# Designing an antibody Fv against a DUF2383 domain-containing protein

Target, a DUF2383 domain-containing protein from unclassified Eubacteriales: MVKKMIEMDENKNMYETLKFLLEDLTKQSNDIKNAYKHMYDNCKEYDKEIFQRMYTNGVKHYKMLKELLNTLYKMDYNDENETIKSYKKYDAEKCIMDTYDILDDYTKLYTNIEGKDIYKDMIFEIIQDLQKNISMLNLVYMGEE

Starting heavy (HC) and light (LC) variable domains, each numbered sequentially: VH: EVQLLESGGGLVQPGGSLRLSCAASGFSFEFYNMSWVRQAPGKGLEWVSAIDSRGGNTYYADSVKGRFTISRDNSKNTLYLQMNSLRAEDTAVYYCAKVRTGFDYWGQGTLVTVSS VL: DIQMTQSPSSLSASVGDRVTITCRASQSIDSVVNWYQQKPGKAPKLLIYAYSLLRSGVPSRFSGSGSGTDFTLTISSLQPEDFATYYCQQFNFSGPTTFGQGTKVEIK

In silico complex, binder last:
Amino acid sequence: MVKKMIEMDENKNMYETLKFLLEDLTKQSNDIKNAYKHMYDNCKEYDKEIFQRMYTNGVKHYKMLKELLNTLYKMDYNDENETIKSYKKYDAEKCIMDTYDILDDYTKLYTNIEGKDIYKDMIFEIIQDLQKNISMLNLVYMGEE
Amino acid sequence: EVQLLESGGGLVQPGGSLRLSCAASGFSFEFYNMSWVRQAPGKGLEWVSAIDSRGGNTYYADSVKGRFTISRDNSKNTLYLQMNSLRAEDTAVYYCAKVRTGFDYWGQGTLVTVSS
Amino acid sequence: DIQMTQSPSSLSASVGDRVTITCRASQSIDSVVNWYQQKPGKAPKLLIYAYSLLRSGVPSRFSGSGSGTDFTLTISSLQPEDFATYYCQQFNFSGPTTFGQGTKVEIK
């Protein structure tokens, strides 16, 4: 009885932890996607291709997480009440740091998914895309001096 | 470095009003929910209020509902708490907190004393 | 309203001791449980979020566990810098949150 009760409660904690991490990351993926769009709209012409690729991937990541929330938890992430954000003084250095932060969070999600689930492969793909984003942002940063 | 700096605390009489500010730097302020937490002298932590990153949704503890108003100005990286109809039990250090996985970063606090 | 009740309210321990602090929710919660450390005159610091996940830079001697309505913070081998007050919290991204009343860990 005690072991069975403990196992039930441990599964509930795992369920709630994954839900919590996915909710957090879905919000953060929407925010970083919008930050990449801002960079695209305001960057120099020779950097536009870099930010277009980052934004395109950001849209993909956001959609993947929204679908995952719906599939696993029957949740719909609602962004209908989004207000226009001010990105004053938002530069490549700040964008690098924000990308690093979300990469760390995806890594925590990855290490907390057990087994060889399809979600683990999805999260790993996002991690690889964000590492490429950081590399591309460093090129932008070096070009700005 | 994430930095949060509260200001606007002080001595005020019961029934009075006070406006707290929290200046934020070192992070993209507009991405994060923000919160106020207070701690009466010698007592534990008490959550006061929270506001989402978009400013559209606000939440209040029952003890302050109707008297306190949380707001933010994302163009100034500043969080506010308007406190009206102050009572002796509102005496506390008020902390501003950056919200993500919890209250991830806190300011140093500003003391509010409500006393005749 | 969800109440978070910590026990003990204070304890005395020596360096090297294993310390366990408990936190009980008044009812089953759909939110997660976080833990904070606060030293005198300082703001609290987030240690553990979502029951058991350590924040970056938090030593591995800290661990969180628990289920249902009963949650624990454990310090496996108490160090001099760990003498502080600890708070649990039921937390979610949008809505009211509640702190426990705190547990003071003092040097024996």

All structures and changes in binding described here were computed, not measured.

## 1. HC F27D and HC R54L

The model indicated that HC F27D with HC R54L greatly weakened the interface. HC R54, in CDR-H2, had formed a salt bridge with target E82, which leucine cannot do. HC F27, in CDR-H1, had no stable target contact, but aspartate there may have disturbed the loop's own packing. The design could not be placed reliably on the target, and neither change could be blamed separately. Both were dropped.

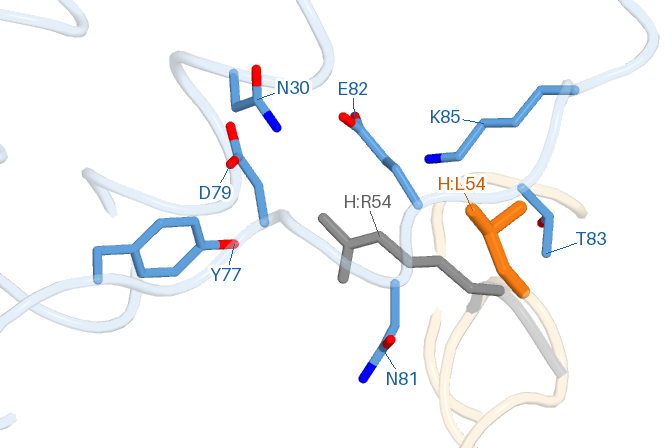
HC R54L overlaid on the parent's pose near target Y77, E82 and K85, with the old side chain gray, the new one orange and target residues blue. These views use one predicted model apiece and draw its polar contacts as dashes; the discussion ignores those that don't recur across predictions.

## 2. HC R54K

For HC R54K, predicted binding was higher. Lysine kept the positive charge and still lay against target E82, although the salt bridge was gone. Elsewhere, HC F31 gained contact with target D98, while HC E30 lost contact with target K85. The slimmer side chain may have let the heavy-chain loops settle more favorably. This design became the parent.

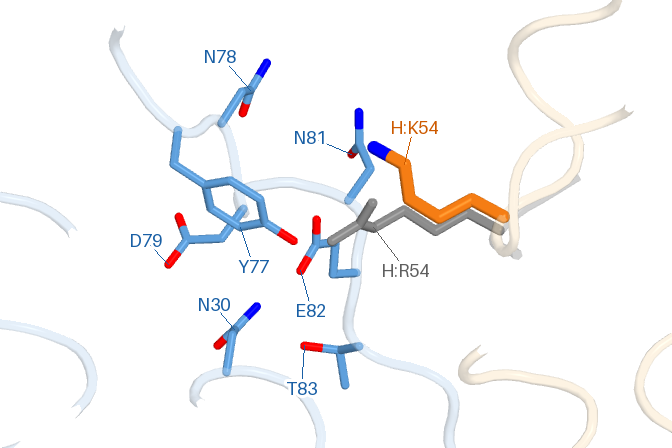
HC R54K beside target Y77, N78, E82 and T83.

## 3. LC F93L

When LC F93L was introduced, modelled binding was essentially unchanged. Leucine at this CDR-L3 position covered the same helical target residues as phenylalanine: F20, E23 and D24. A hydrophobic side chain apparently sufficed without an aromatic ring. The parent was retained.

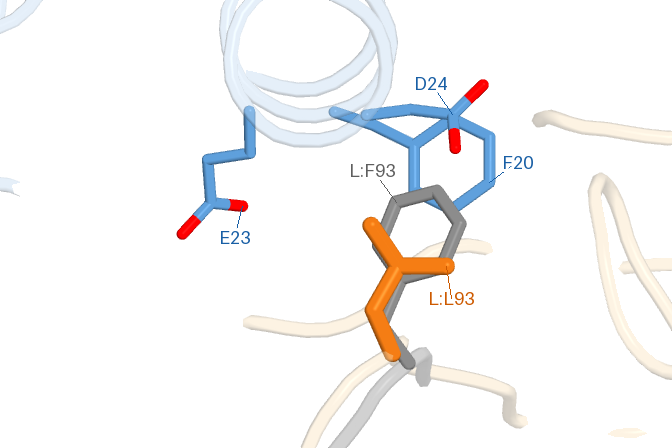
LC F93L with target F20, E23 and D24.

## 4. LC S31M

Next to the parent, the LC S31M design was predicted to bind far worse. This CDR-L1 serine had no persistent target contact, and methionine gave no dependable pose, so the contacts did not explain the loss. The change was discarded.

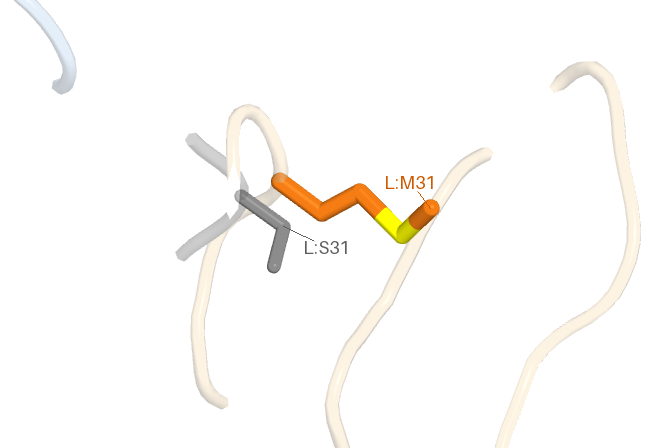
LC S31M, with no target residue near enough to draw.

## 5. LC V32I

In predicted binding, the LC V32I design was impaired. Both side chains rested on target F20 from CDR-L1, but with isoleucine, LC A50 lost its own contact with that ring. The extra carbon probably crowded a snug pocket shared by several binder residues. Valine stayed.

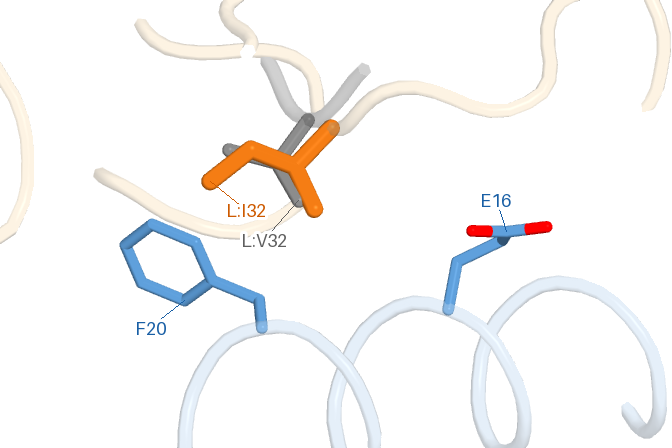
LC V32I with target E16 and F20.

## 6. LC Y49M and LC A50L

Together, LC Y49M and LC A50L strongly disfavored binding in the model. Framework residue LC Y49 had only grazed target F20 and K108, whereas LC A50, in CDR-L2, sat directly against target F20. No reliable pose emerged. Leucine may have overfilled the pocket, or losing tyrosine may have removed support for the loop. The pair left this unresolved and was dropped.

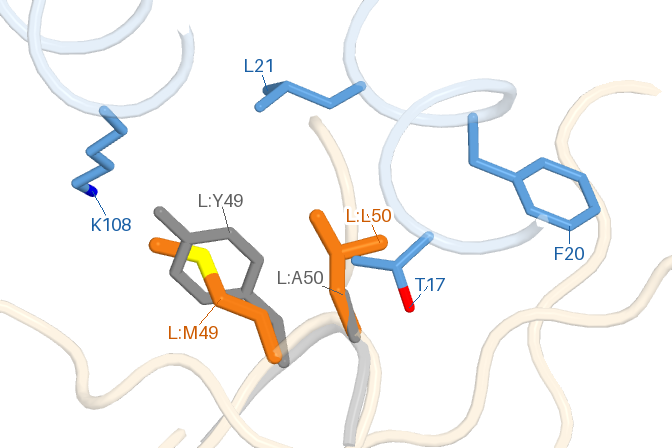
LC Y49M and LC A50L near target T17, F20, L21 and K108.

## 7. LC Y51W

According to the model, LC Y51W weakened the interface. The CDR-L2 tyrosine had lain across target N13 and E16, while tryptophan met target E16 and T17 instead. HC F31 also lost target D98. New contacts from HC E30 to target K85 and HC T101 to target D24 evidently did not compensate, nor did relief of the like-charge pairing between LC D30 and target E16. The larger ring may have reseated the antibody less favorably, and tyrosine was kept.

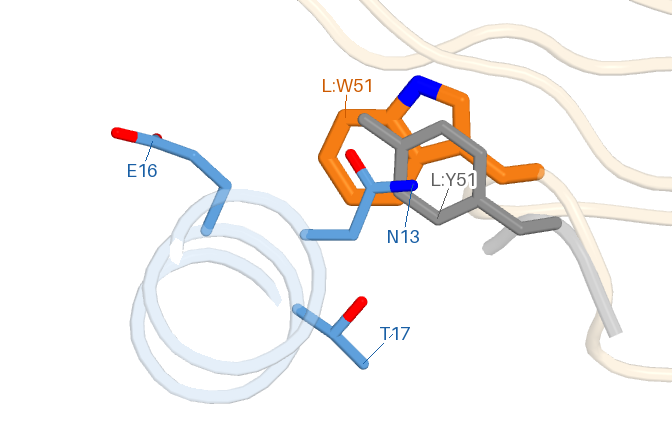
LC Y51W with target N13, E16 and T17.

## 8. LC Y51R

For LC Y51R, computed binding was about steady. Arginine might have paired with target E16, but it gave up tyrosine's contacts and formed no lasting ones. The antibody adopted a different pose, so the tie said little about arginine's fit in the original site. The parent stood.

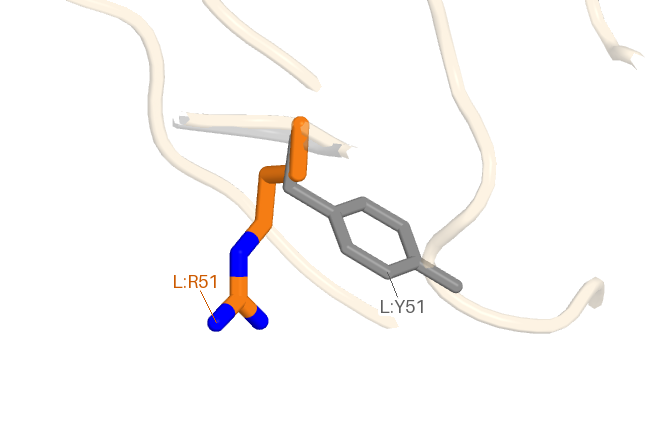
LC Y51R with the parent overlaid on the new pose and no target residue close enough to draw.

## 9. HC S28T

With HC S28T introduced, predicted binding was greatly improved. The CDR-H1 serine had hydrogen-bonded to target D98. Threonine preserved that bond and added packing against target loop residues Y87 and Y90. Its extra methyl group probably filled space beside these rings while leaving the hydroxyl well placed. This design became the parent.

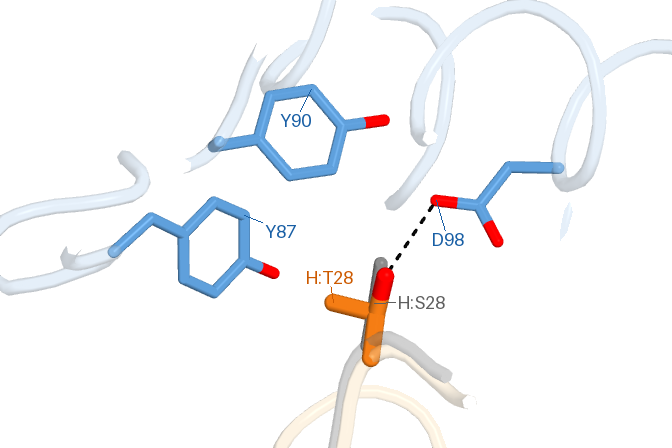
HC S28T with target Y87, Y90 and D98.

## 10. LC Y51L

Compared with the parent, the LC Y51L design was expected to bind worse. Where tyrosine had nestled against target N13 and E16, leucine only brushed those residues and T17. Together with the tryptophan result, this suggested that a flat ring of tyrosine's size suited this polar helical surface in the parent's pose. Leucine was not adopted.

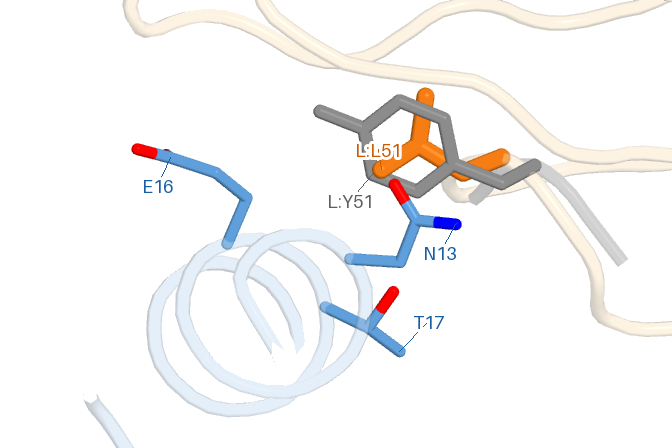
LC Y51L with target N13, E16 and T17.

## 11. HC T28H

The HC T28H design was severely impaired in modelled binding. Histidine still hydrogen-bonded to target D98 and touched target Y90, but lost target Y87. HC E30 also lost target Y87 and HC F31 lost target D98, although LC Y49 gained a hydrogen bond to target K108. The bulkier ring probably loosened the fit of CDR-H1, so preserving the polar bond was not enough. Threonine stayed.

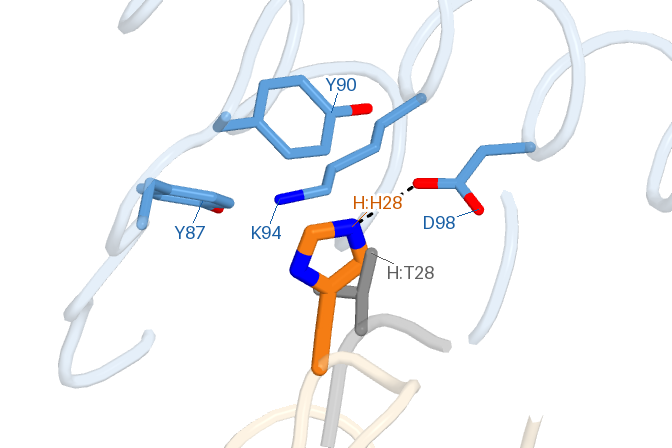
HC T28H among target Y87, Y90, K94 and D98.

## 12. HC R100S

HC R100S, in CDR-H3, strongly disfavored predicted binding. Arginine had formed a salt bridge with target D105, in an acidic area that includes target D24 and D101. Serine offered neither the charge nor the reach, and the design had no trustworthy pose. Arginine was retained.

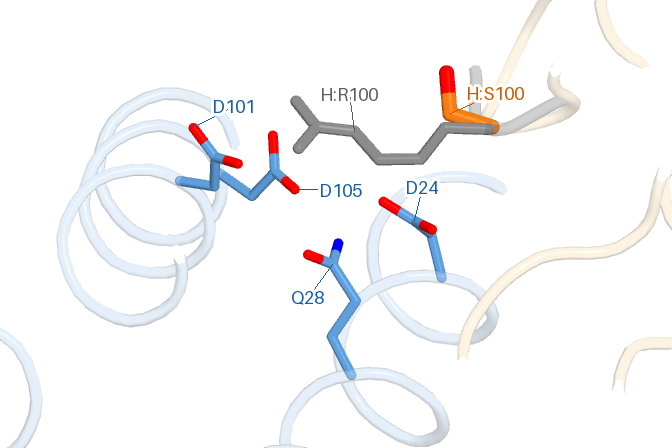
HC R100S overlaid on the parent's pose near target D24, Q28, D101 and D105.

## 13. HC G55N and LC F93L

The model indicated that HC G55N with LC F93L strengthened the interface. In CDR-H2, glycine had made no regular target contact, while asparagine lightly touched target N81, E82 and T83. LC L93 again preserved the contacts with target F20, E23 and D24. HC E30 traded packing on target Y87 for packing on target K85 and hydrogen bonds to the backbone of target S86 and Y87.

Since LC F93L had been neutral in an earlier parent, HC G55N was the likelier contributor, perhaps by settling the heavy chain against the target loop. It was never tested alone, however. Both changes were carried forward.

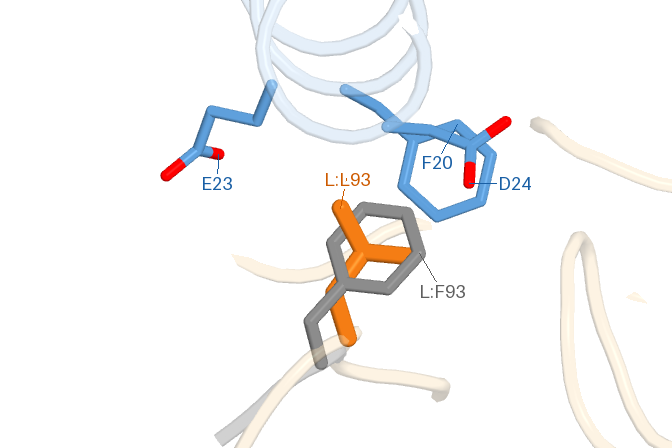
LC F93L beside target F20, E23 and D24.

## 14. HC R100G

For HC R100G, predicted binding was far lower. Glycine removed the salt bridge to target D105 and made no stable contact. The pose shifted, HC E30 lost its hydrogen bonds to the target backbone, and HC F31 lost target Y87. As with serine, the result suggested that arginine anchored the whole arrangement. The change was rejected.

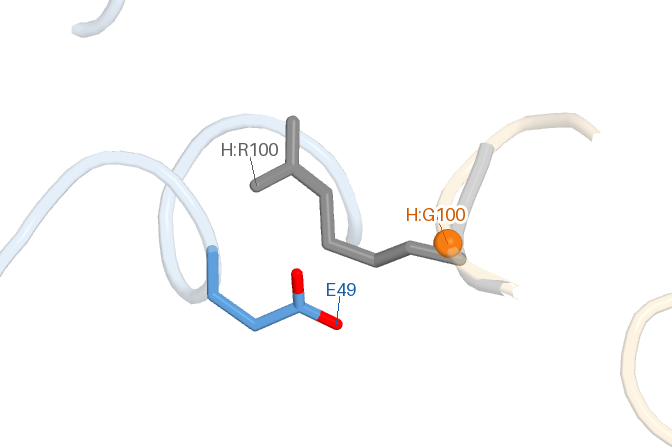
HC R100G with the parent overlaid on the new pose and target E49 drawn.

## The best design

Design 13 was best overall, carrying HC S28T, HC R54K, HC G55N and LC F93L. It had a confidently modelled interface and was predicted to bind far better than the starting antibody.

Final sequences: VH: EVQLLESGGGLVQPGGSLRLSCAASGFTFEFYNMSWVRQAPGKGLEWVSAIDSKNGNTYYADSVKGRFTISRDNSKNTLYLQMNSLRAEDTAVYYCAKVRTGFDYWGQGTLVTVSS VL: DIQMTQSPSSLSASVGDRVTITCRASQSIDSVVNWYQQKPGKAPKLLIYAYSLLRSGVPSRFSGSGSGTDFTLTISSLQPEDFATYYCQQFNLSGPTTFGQGTKVEIK

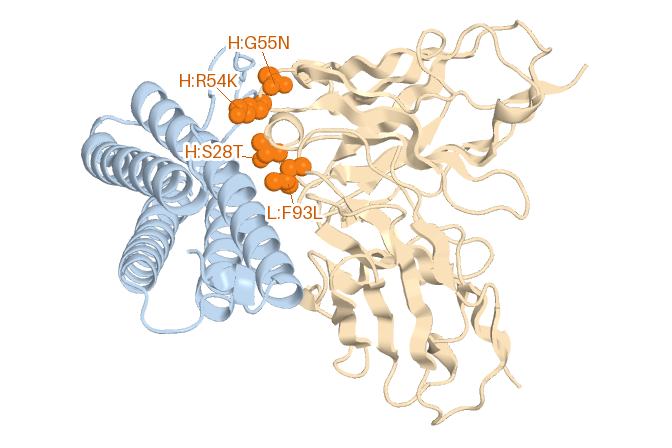
The final complex, with the target pale blue, the binder pale orange and the changed side chains as orange spheres.

## What this target wants from a binder

The predictions favored a close hydrophobic fit around target F20, supplied by LC V32, A50, F91 and L93 and by HC T101. LC position 93 accepted leucine or phenylalanine, while LC position 32 preferred valine to isoleucine. Nearby, LC Y51 suited target N13 and E16.

On the heavy chain, they favored the long, positive R100 facing target D105, and threonine at position 28 to combine a hydrogen bond to target D98 with packing on target Y90. HC F31 lay against target D31, Y87 and D98. The target's loop was held by polar side chains: HC E30 bonded to the backbone of S86 and Y87, and HC K54 ultimately packed on Y77 and bonded to the backbone of N78. HC N55 was favored with less certainty.

The predictions argued against shortening HC R100, adding bulk at HC position 28 beyond threonine, crowding target F20, or replacing LC Y51 with leucine or tryptophan. They also urged caution at positions such as LC S31, where a residue with no stable target contact still proved sensitive to change.